Client: How does a nanobody grip a site where hydrophobic side chains lie among charged groups and exposed backbone? My target is the bacterial molybdopterin synthase sulfur carrier subunit.

Target sequence: MATVHLPSGLTQYTGGVETIDIDAARVPELIAALGHRFPQIAEQLGEMAVAIDGEIYQDPGYQLLRADSDVHLVPRIAGG

Starting nanobody: EVQLVESGGGLVQPGGSLRLSCAASGFTSIRDYIIGWVRRAPGKGEELVAYIIPRFGLTWYADSVKGRFTISADISKNTAYLQMNSLRVEDTAVYYCARYDPVFYYTGTVDYWGQGTLVTVSS

In silico complex, binder last:
């Protein structure tokens, strides 16, 4: 299962959960699973970048996840 | 008061290397922020080159510099670095250090800008 680290700005909506394990093969599945488990953050998840094993993806698309991937949800810092 | 001071710019030939530094002061730790490098070439807009989230060691690079530039941070020195290798004429610009929102907020806005350091790549 991938380990997902939530930014502290969202933990007020997750009951204080900062880290959660998610069984997902690709980023869209991980995002959907998070939104299902924490409906209050579902819309915000679509606006975030994802760091996978230390590398930030501004537009992750269908990026693959390993069973032991370390994932951080981070702000998207878009050009323009 | 928080300040960001860039250094390390200069004149270099194509294929050369430079290391830029961004020293933060004012009792603010860069650990809790996002630190980026933005460049502005003459007659062009701003380009976000790279950023780092020092708390987690997470980095991002623009496609134009990926594989050639490396961003890093030394939290104990409150300083971020941009190692620029395999420099090209197109990399000529004023490079600005920027501090973005704390890692725990996701607004993506710049709190403070440095004064900039000029990098010139010319034969």
């Amino acid at each position: 299962m991938a380990t997902v680290h939530l930014p502290s700005g969202l933990t007020q909506y997750t009951g204080g959960v900062e880290t959660i394990d998610i069984d997902a093969a690709r980023v869209p599945e991980l995002i959907a699973a998070l939104g299902h488990r924490f409906p209050q953050i579902a819309e915000q998840l679509g606006e975030m970048a994802v760091a996978i094993d230390g590398e930030i993806y501004q537009d992750p698309g269908y990026q693959l996840l390993r069973a032991d991937s370390d994932v951080h949800l981070v702000p998207r810092i878009a050009g323009g | 008061e928080v300040q960001l001071v860039e250094s390390g710019g200069g004149l270099v030939q194509p294929g050369g290397s430079l290391r830029l530094s961004c020293a933060a002061s004012g009792f603010t730790s860069i650990r809790d922020y996002i630190i980026g490098w933005v460049r502005r070439a003459p007659g062009k807009g701003e380009e976000l080159v790279a950023y780092i989230i020092p708390r987690f060691g997470l980095t991002w690079y623009a496609d134009s510099v990926k594989g050639r530039f490396t961003i890093s941070a030394d939290i104990s020195k409150n300083t971020a670095y941009l190692q620029m290798n395999s420099l090209r004429v197109e990399d000529t610009a004023v490079y600005y250090c920027a501090r973005y929102d704390p890692v725990f907020y996701y607004t993506g806005t710049v709190d403070y800008w440095g004064q900039g350091t000029l990098v010139t790549v010319s034969s």

Consultant: It has to cover the greasy surface while leaving polar groups with partners or water. The structures here are modeled, so every effect on binding is a prediction rather than a measurement. Numbering is sequential along each chain, with no antibody scheme.

Client: In which direction do phenylalanine 56 to threonine and leucine 58 to phenylalanine, both in CDR2, push binding?

Consultant: Downward, by prediction, so the start remains the working design. Thr56 hydrogen-bonds to target His72 and touches His5, while Phe58 trades target Gly54 for Val74. The pose shifts, and binder Tyr51 and Ile53 lose target Ile56. That may outweigh the new contacts, but neither substitution can be blamed alone.

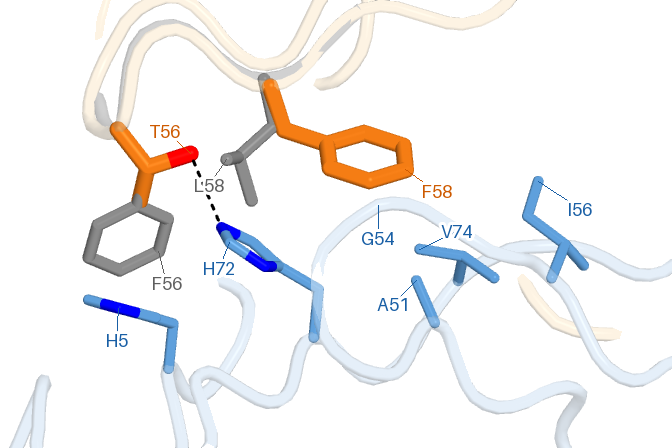
Phenylalanine 56 to threonine and leucine 58 to phenylalanine near target Ile56 and His72, with the old binder laid onto the new pose, old side chains gray, new ones orange and target residues blue. The close-ups each come from a single predicted structure, whose polar contacts are dashed; only those that persist from model to model count as bonds in the text.

Client: Is glycine 57 to asparagine better, worse or a tie?

Consultant: Better in the model, and it joins the working design. Either residue at this CDR2 position only grazes target Gly54, so contacts don't explain the gain. Replacing flexible glycine may steady the loop.

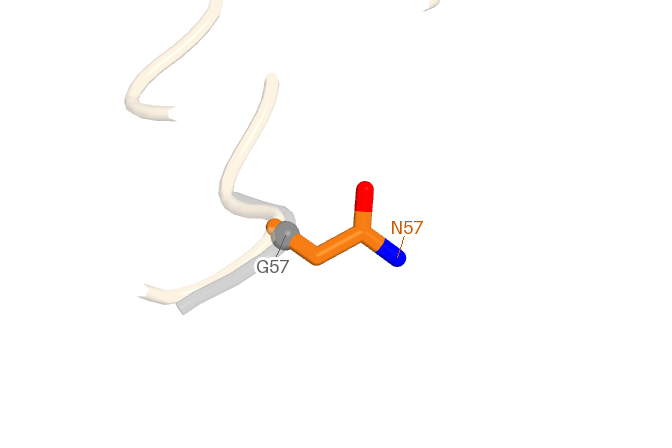
Glycine 57 to asparagine, with no target residue close enough to draw.

Client: How does the phenylalanine 104 to tyrosine variant bind compared with the working design?

Consultant: It is predicted to bind far more weakly, and is dropped. Phe104 in CDR3 only brushes target Ser8 and Gly9, yet adding a hydroxyl leaves no reliable pose. Such light contacts don't account for so large a loss.

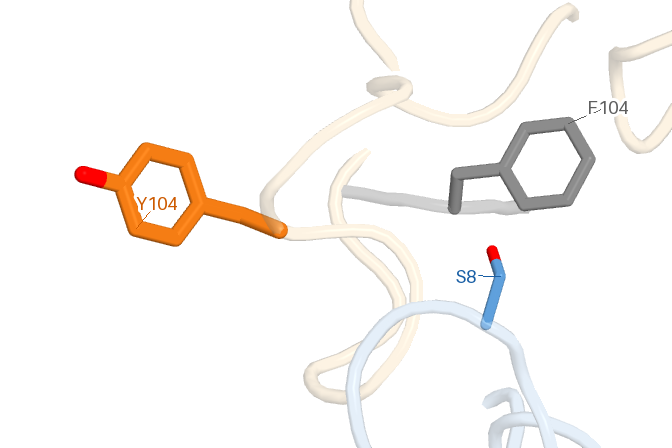
Phenylalanine 104 to tyrosine beside target Ser8, laid onto the earlier pose.

Client: What's the verdict on leucine 58 to tyrosine?

Consultant: Very unfavorable: much weaker predicted binding. Binder Leu58 nestles against target Ala51, Gly54, Ile56 and His72, whereas the tyrosine variant cannot be placed with confidence. A rigid ring with a polar tip probably fits that patch poorly. Leucine stays.

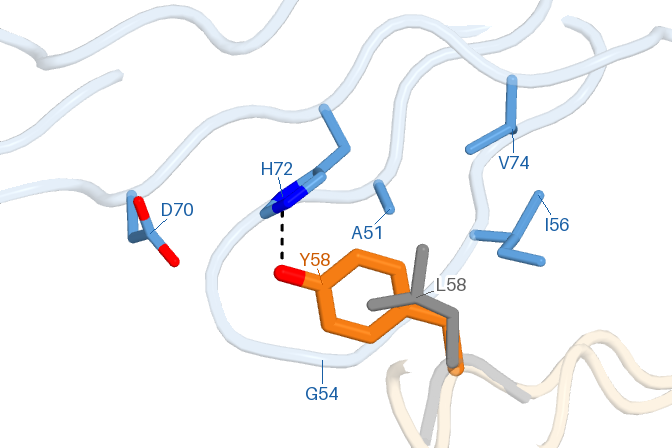
Leucine 58 to tyrosine among target Ala51, Ile56, Asp70, His72 and Val74.

Client: Is the aspartate 101 to threonine variant going to bind worse?

Consultant: No, it is expected to bind better, and Thr101 is carried forward. Neither residue at this CDR3 position keeps a steady hold on the target, and binder Tyr106 even loses target Pro75. Any benefit is presumably indirect, perhaps from removing a charge or reshaping the loop.

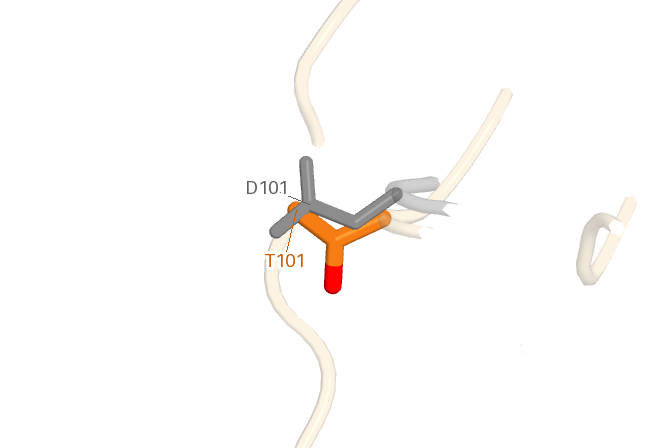
Aspartate 101 to threonine, with no target residue near enough to show.

Client: Does tyrosine 105 to methionine improve binding, or is it a liability?

Consultant: Neither; it is modeled as neutral, so tyrosine stays. This CDR3 ring only skims target Met48 and Pro75, and methionine makes no lasting contact, so there may be little to lose. Elsewhere, binder Leu48 gains target Gly79 while binder Val103 loses Pro75.

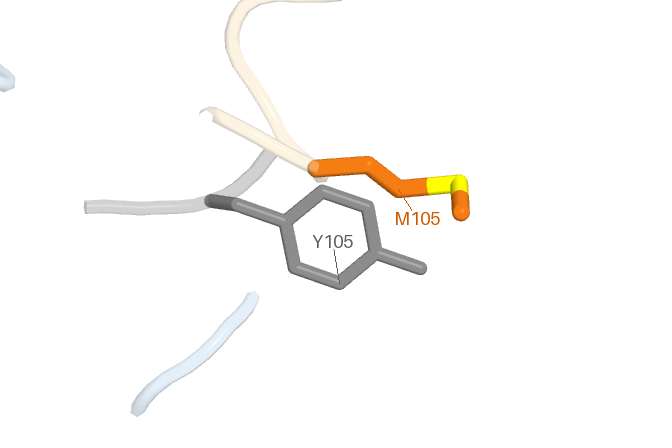
Tyrosine 105 to methionine, with the old binder laid onto the new pose and no target residue close enough to draw.

Client: Which way does tyrosine 51 to leucine move binding?

Consultant: Predicted binding stays about level, and the working design is unchanged. Tyr51 in CDR2 lies against target Ile56, Gln58 and Ile77 and hydrogen-bonds to Gln58. Leucine keeps only Ile77. The tie suggests those extra contacts add little net strength, as can happen when water competes for a hydrogen bond.

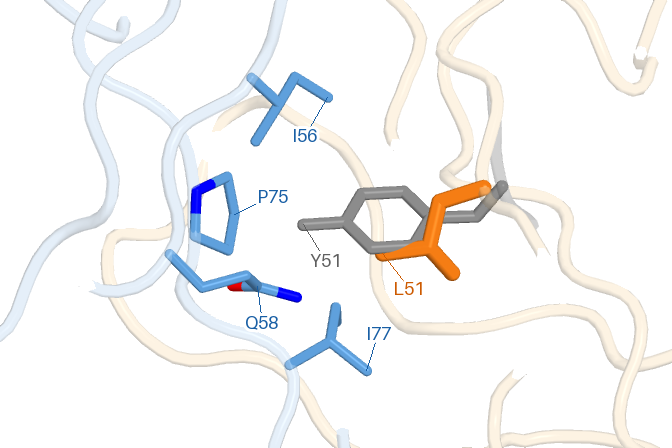
Tyrosine 51 to leucine near target Ile56, Gln58, Pro75 and Ile77.

Client: Better, worse or a tie for tyrosine 100 to phenylalanine?

Consultant: Worse, as computed, so tyrosine is kept. Both CDR3 rings rest on target Ile77, though binder Val103 loses target Pro75. The hydroxyl appears to matter, but the contacts show no partner for it.

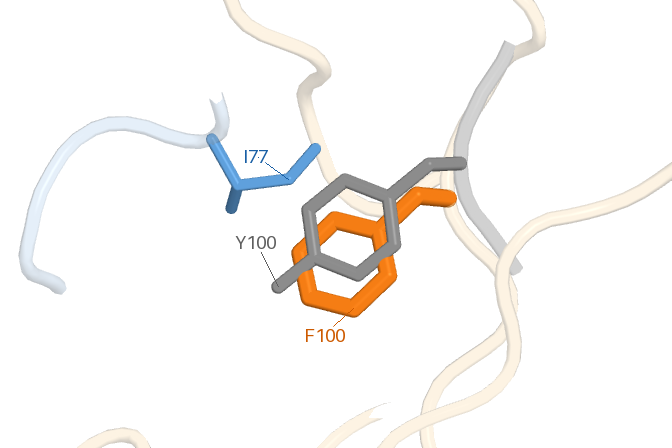
Tyrosine 100 to phenylalanine beside target Ile77.

Client: How does asparagine 57 to serine compare with the working design?

Consultant: It is predicted to bind about equally, and Asn57 remains. Both barely reach target Gly54. That fits the idea that the earlier gain comes from replacing glycine, with no particular need for an amide.

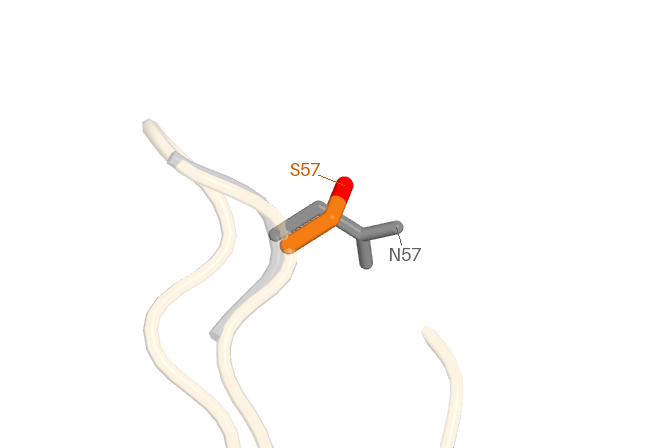
Asparagine 57 to serine, with no target residue within drawing range.

Client: What's the verdict on tyrosine 105 to glycine?

Consultant: Indifferent: no real change in predicted binding, so it isn't adopted. Glancing contacts with target Met48 and Pro75 give way to equally faint ones with Glu47 and Met48. As with methionine, the ring seems dispensable in this version of CDR3.

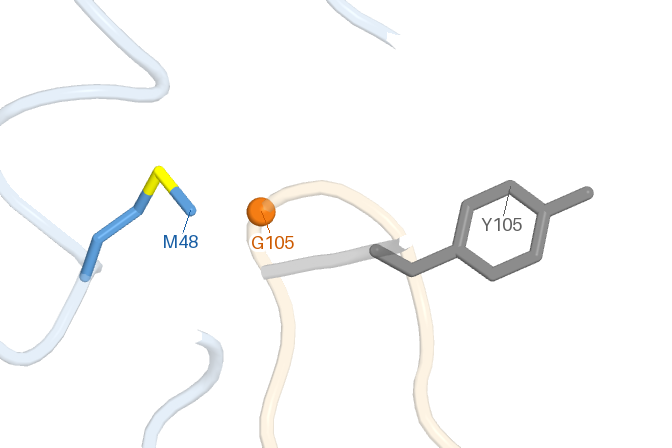
Tyrosine 105 to glycine near target Met48, with the old binder laid onto the new pose.

Client: Will the phenylalanine 56 to leucine variant bind worse?

Consultant: Yes, worse in the model, so phenylalanine stays. Both side chains meet target His72, and binder Leu48 picks up target Gly79. A flat aromatic face may suit the histidine ring better than a branched chain does.

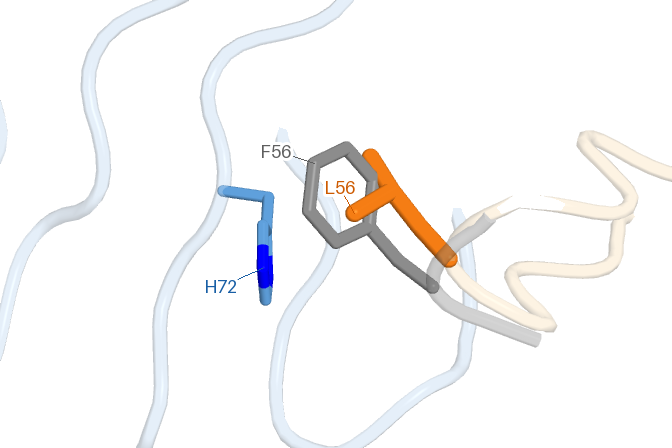
Phenylalanine 56 to leucine beside target His72.

Client: Together, are leucine 58 to asparagine and valine 103 to isoleucine an improvement or a liability?

Consultant: A severe predicted liability, and both are discarded. In the working design, Leu58 covers the patch around target Ala51 and Ile56, and Val103 in CDR3 touches target Pro75. The variant has no dependable pose. Burying a polar amide in that patch could be costly, though the isoleucine may contribute.

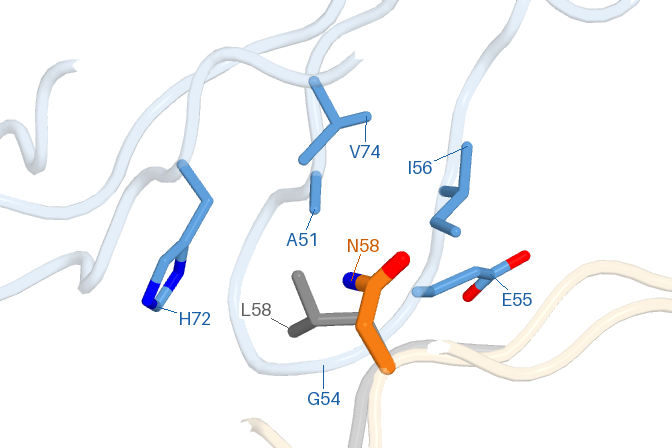
Leucine 58 to asparagine near target Ala51, Ile56 and His72, laid onto the earlier pose.

Client: In which direction do phenylalanine 104 to aspartate and glycine 108 to alanine push binding?

Consultant: Upward, by prediction, and both CDR3 substitutions enter the working design. Asp104 gives up the ring's contact with target Gly9. Where Gly108 only grazes target Pro75 through Ile77, Ala108 forms backbone hydrogen bonds with Arg76 and Ala78. Binder Tyr105 also gains target Tyr13 and Ile41, although binder Tyr51 loses its hydrogen bond to Gln58 and Val103 leaves Pro75. The loop may settle into a better shape, but neither substitution earns the credit alone.

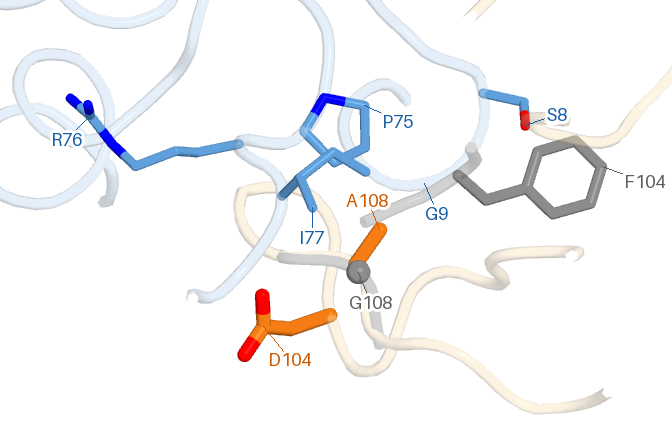
Phenylalanine 104 to aspartate and glycine 108 to alanine with target Ser8, Gly9, Pro75, Arg76 and Ile77.

Client: How would you tag leucine 58 to aspartate with proline 102 to tyrosine: better, worse or tie?

Consultant: Far worse in the prediction, so neither is kept. Leu58 sits on its usual patch and Pro102 in CDR3 on target Pro75; after substitution, no trustworthy pose emerges. A buried charge, the loss of proline's rigidity, or both could be responsible.

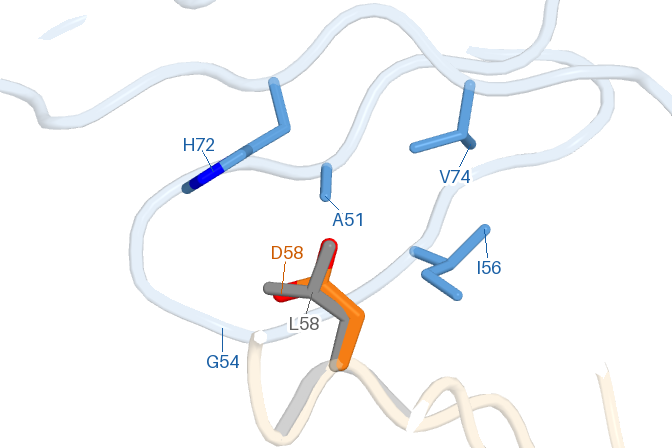
Leucine 58 to aspartate near target Ala51, Ile56 and His72, laid onto the earlier pose.

Client: How does the phenylalanine 56 to tyrosine variant compare?

Consultant: It is expected to bind much as the working design does, so Phe56 remains. Either ring leans on target His72. Taken with the leucine result, that suggests an aromatic preference with room for a hydroxyl.

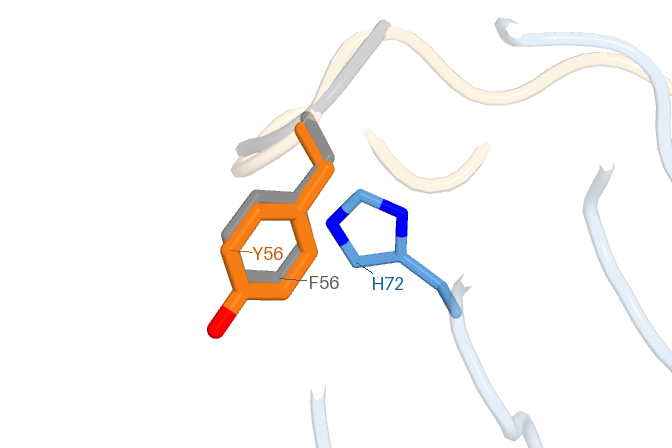
Phenylalanine 56 to tyrosine beside target His72.

Client: What's the verdict on threonine 59 to glutamine with tyrosine 100 to isoleucine?

Consultant: Unfavorable: weaker modeled binding, so both are set aside. Gln59 in CDR2 preserves the backbone hydrogen bonds to target Gly54 and Ile56, and Ile100 still meets target Ile77. Binder Tyr51 regains its bond to target Gln58, while binder Tyr105 loses target Met48. Losing Tyr100 is a plausible cause, given the phenylalanine result there, but the two effects aren't separated.

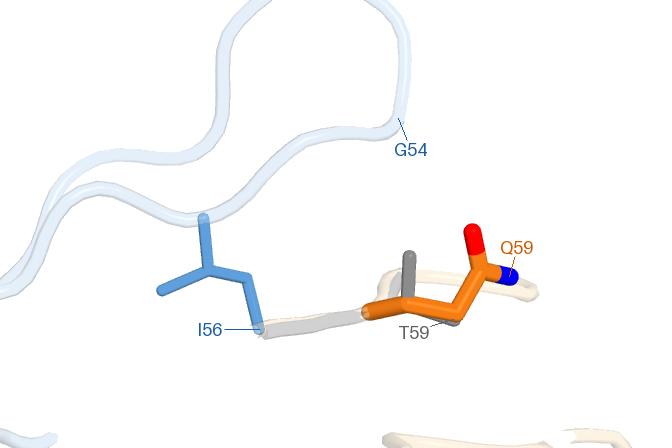
Threonine 59 to glutamine beside target Gly54 and Ile56.

Client: Which design comes out best overall?

Consultant: The one combining Asn57, Thr101, Asp104 and Ala108. It is predicted to bind far better than the start, with a confidently modeled interface.

Its sequence: EVQLVESGGGLVQPGGSLRLSCAASGFTSIRDYIIGWVRRAPGKGEELVAYIIPRFNLTWYADSVKGRFTISADISKNTAYLQMNSLRVEDTAVYYCARYTPVDYYTATVDYWGQGTLVTVSS

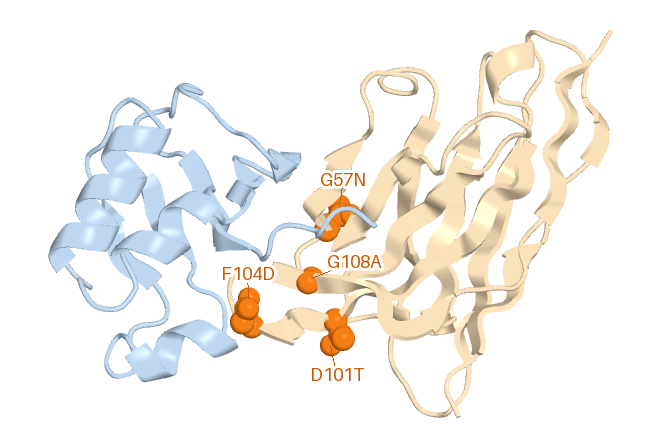
The whole final complex, with the target pale blue, the binder pale orange and side chains that differ from the start as orange spheres.

Client: So what does this target want from a binder?

Consultant: In CDR2, the predictions favor leucine at 58 on the patch around target Ala51 and Ile56, an aromatic ring at 56 against target His72, and backbone pairing at 59. Binder Ile53 and Trp60 add hydrophobic cover, though neither is varied. Asparagine or serine suits 57, and 51 accepts tyrosine or leucine.

In CDR3, they favor tyrosine at 100 against target Ile77, threonine over aspartate at 101, and Asp104 together with Ala108, whose backbone pairs with target Arg76 and Ala78. Binder Tyr105 ends up against target Leu10, Tyr13, Ile41 and Met48, so its earlier tolerance may no longer hold.

They argue against leucine at 56, tyrosine at 104 and replacing Tyr100. Every variant with an aromatic, polar or charged residue at 58 also fares worse in the models, although only tyrosine is tried there alone.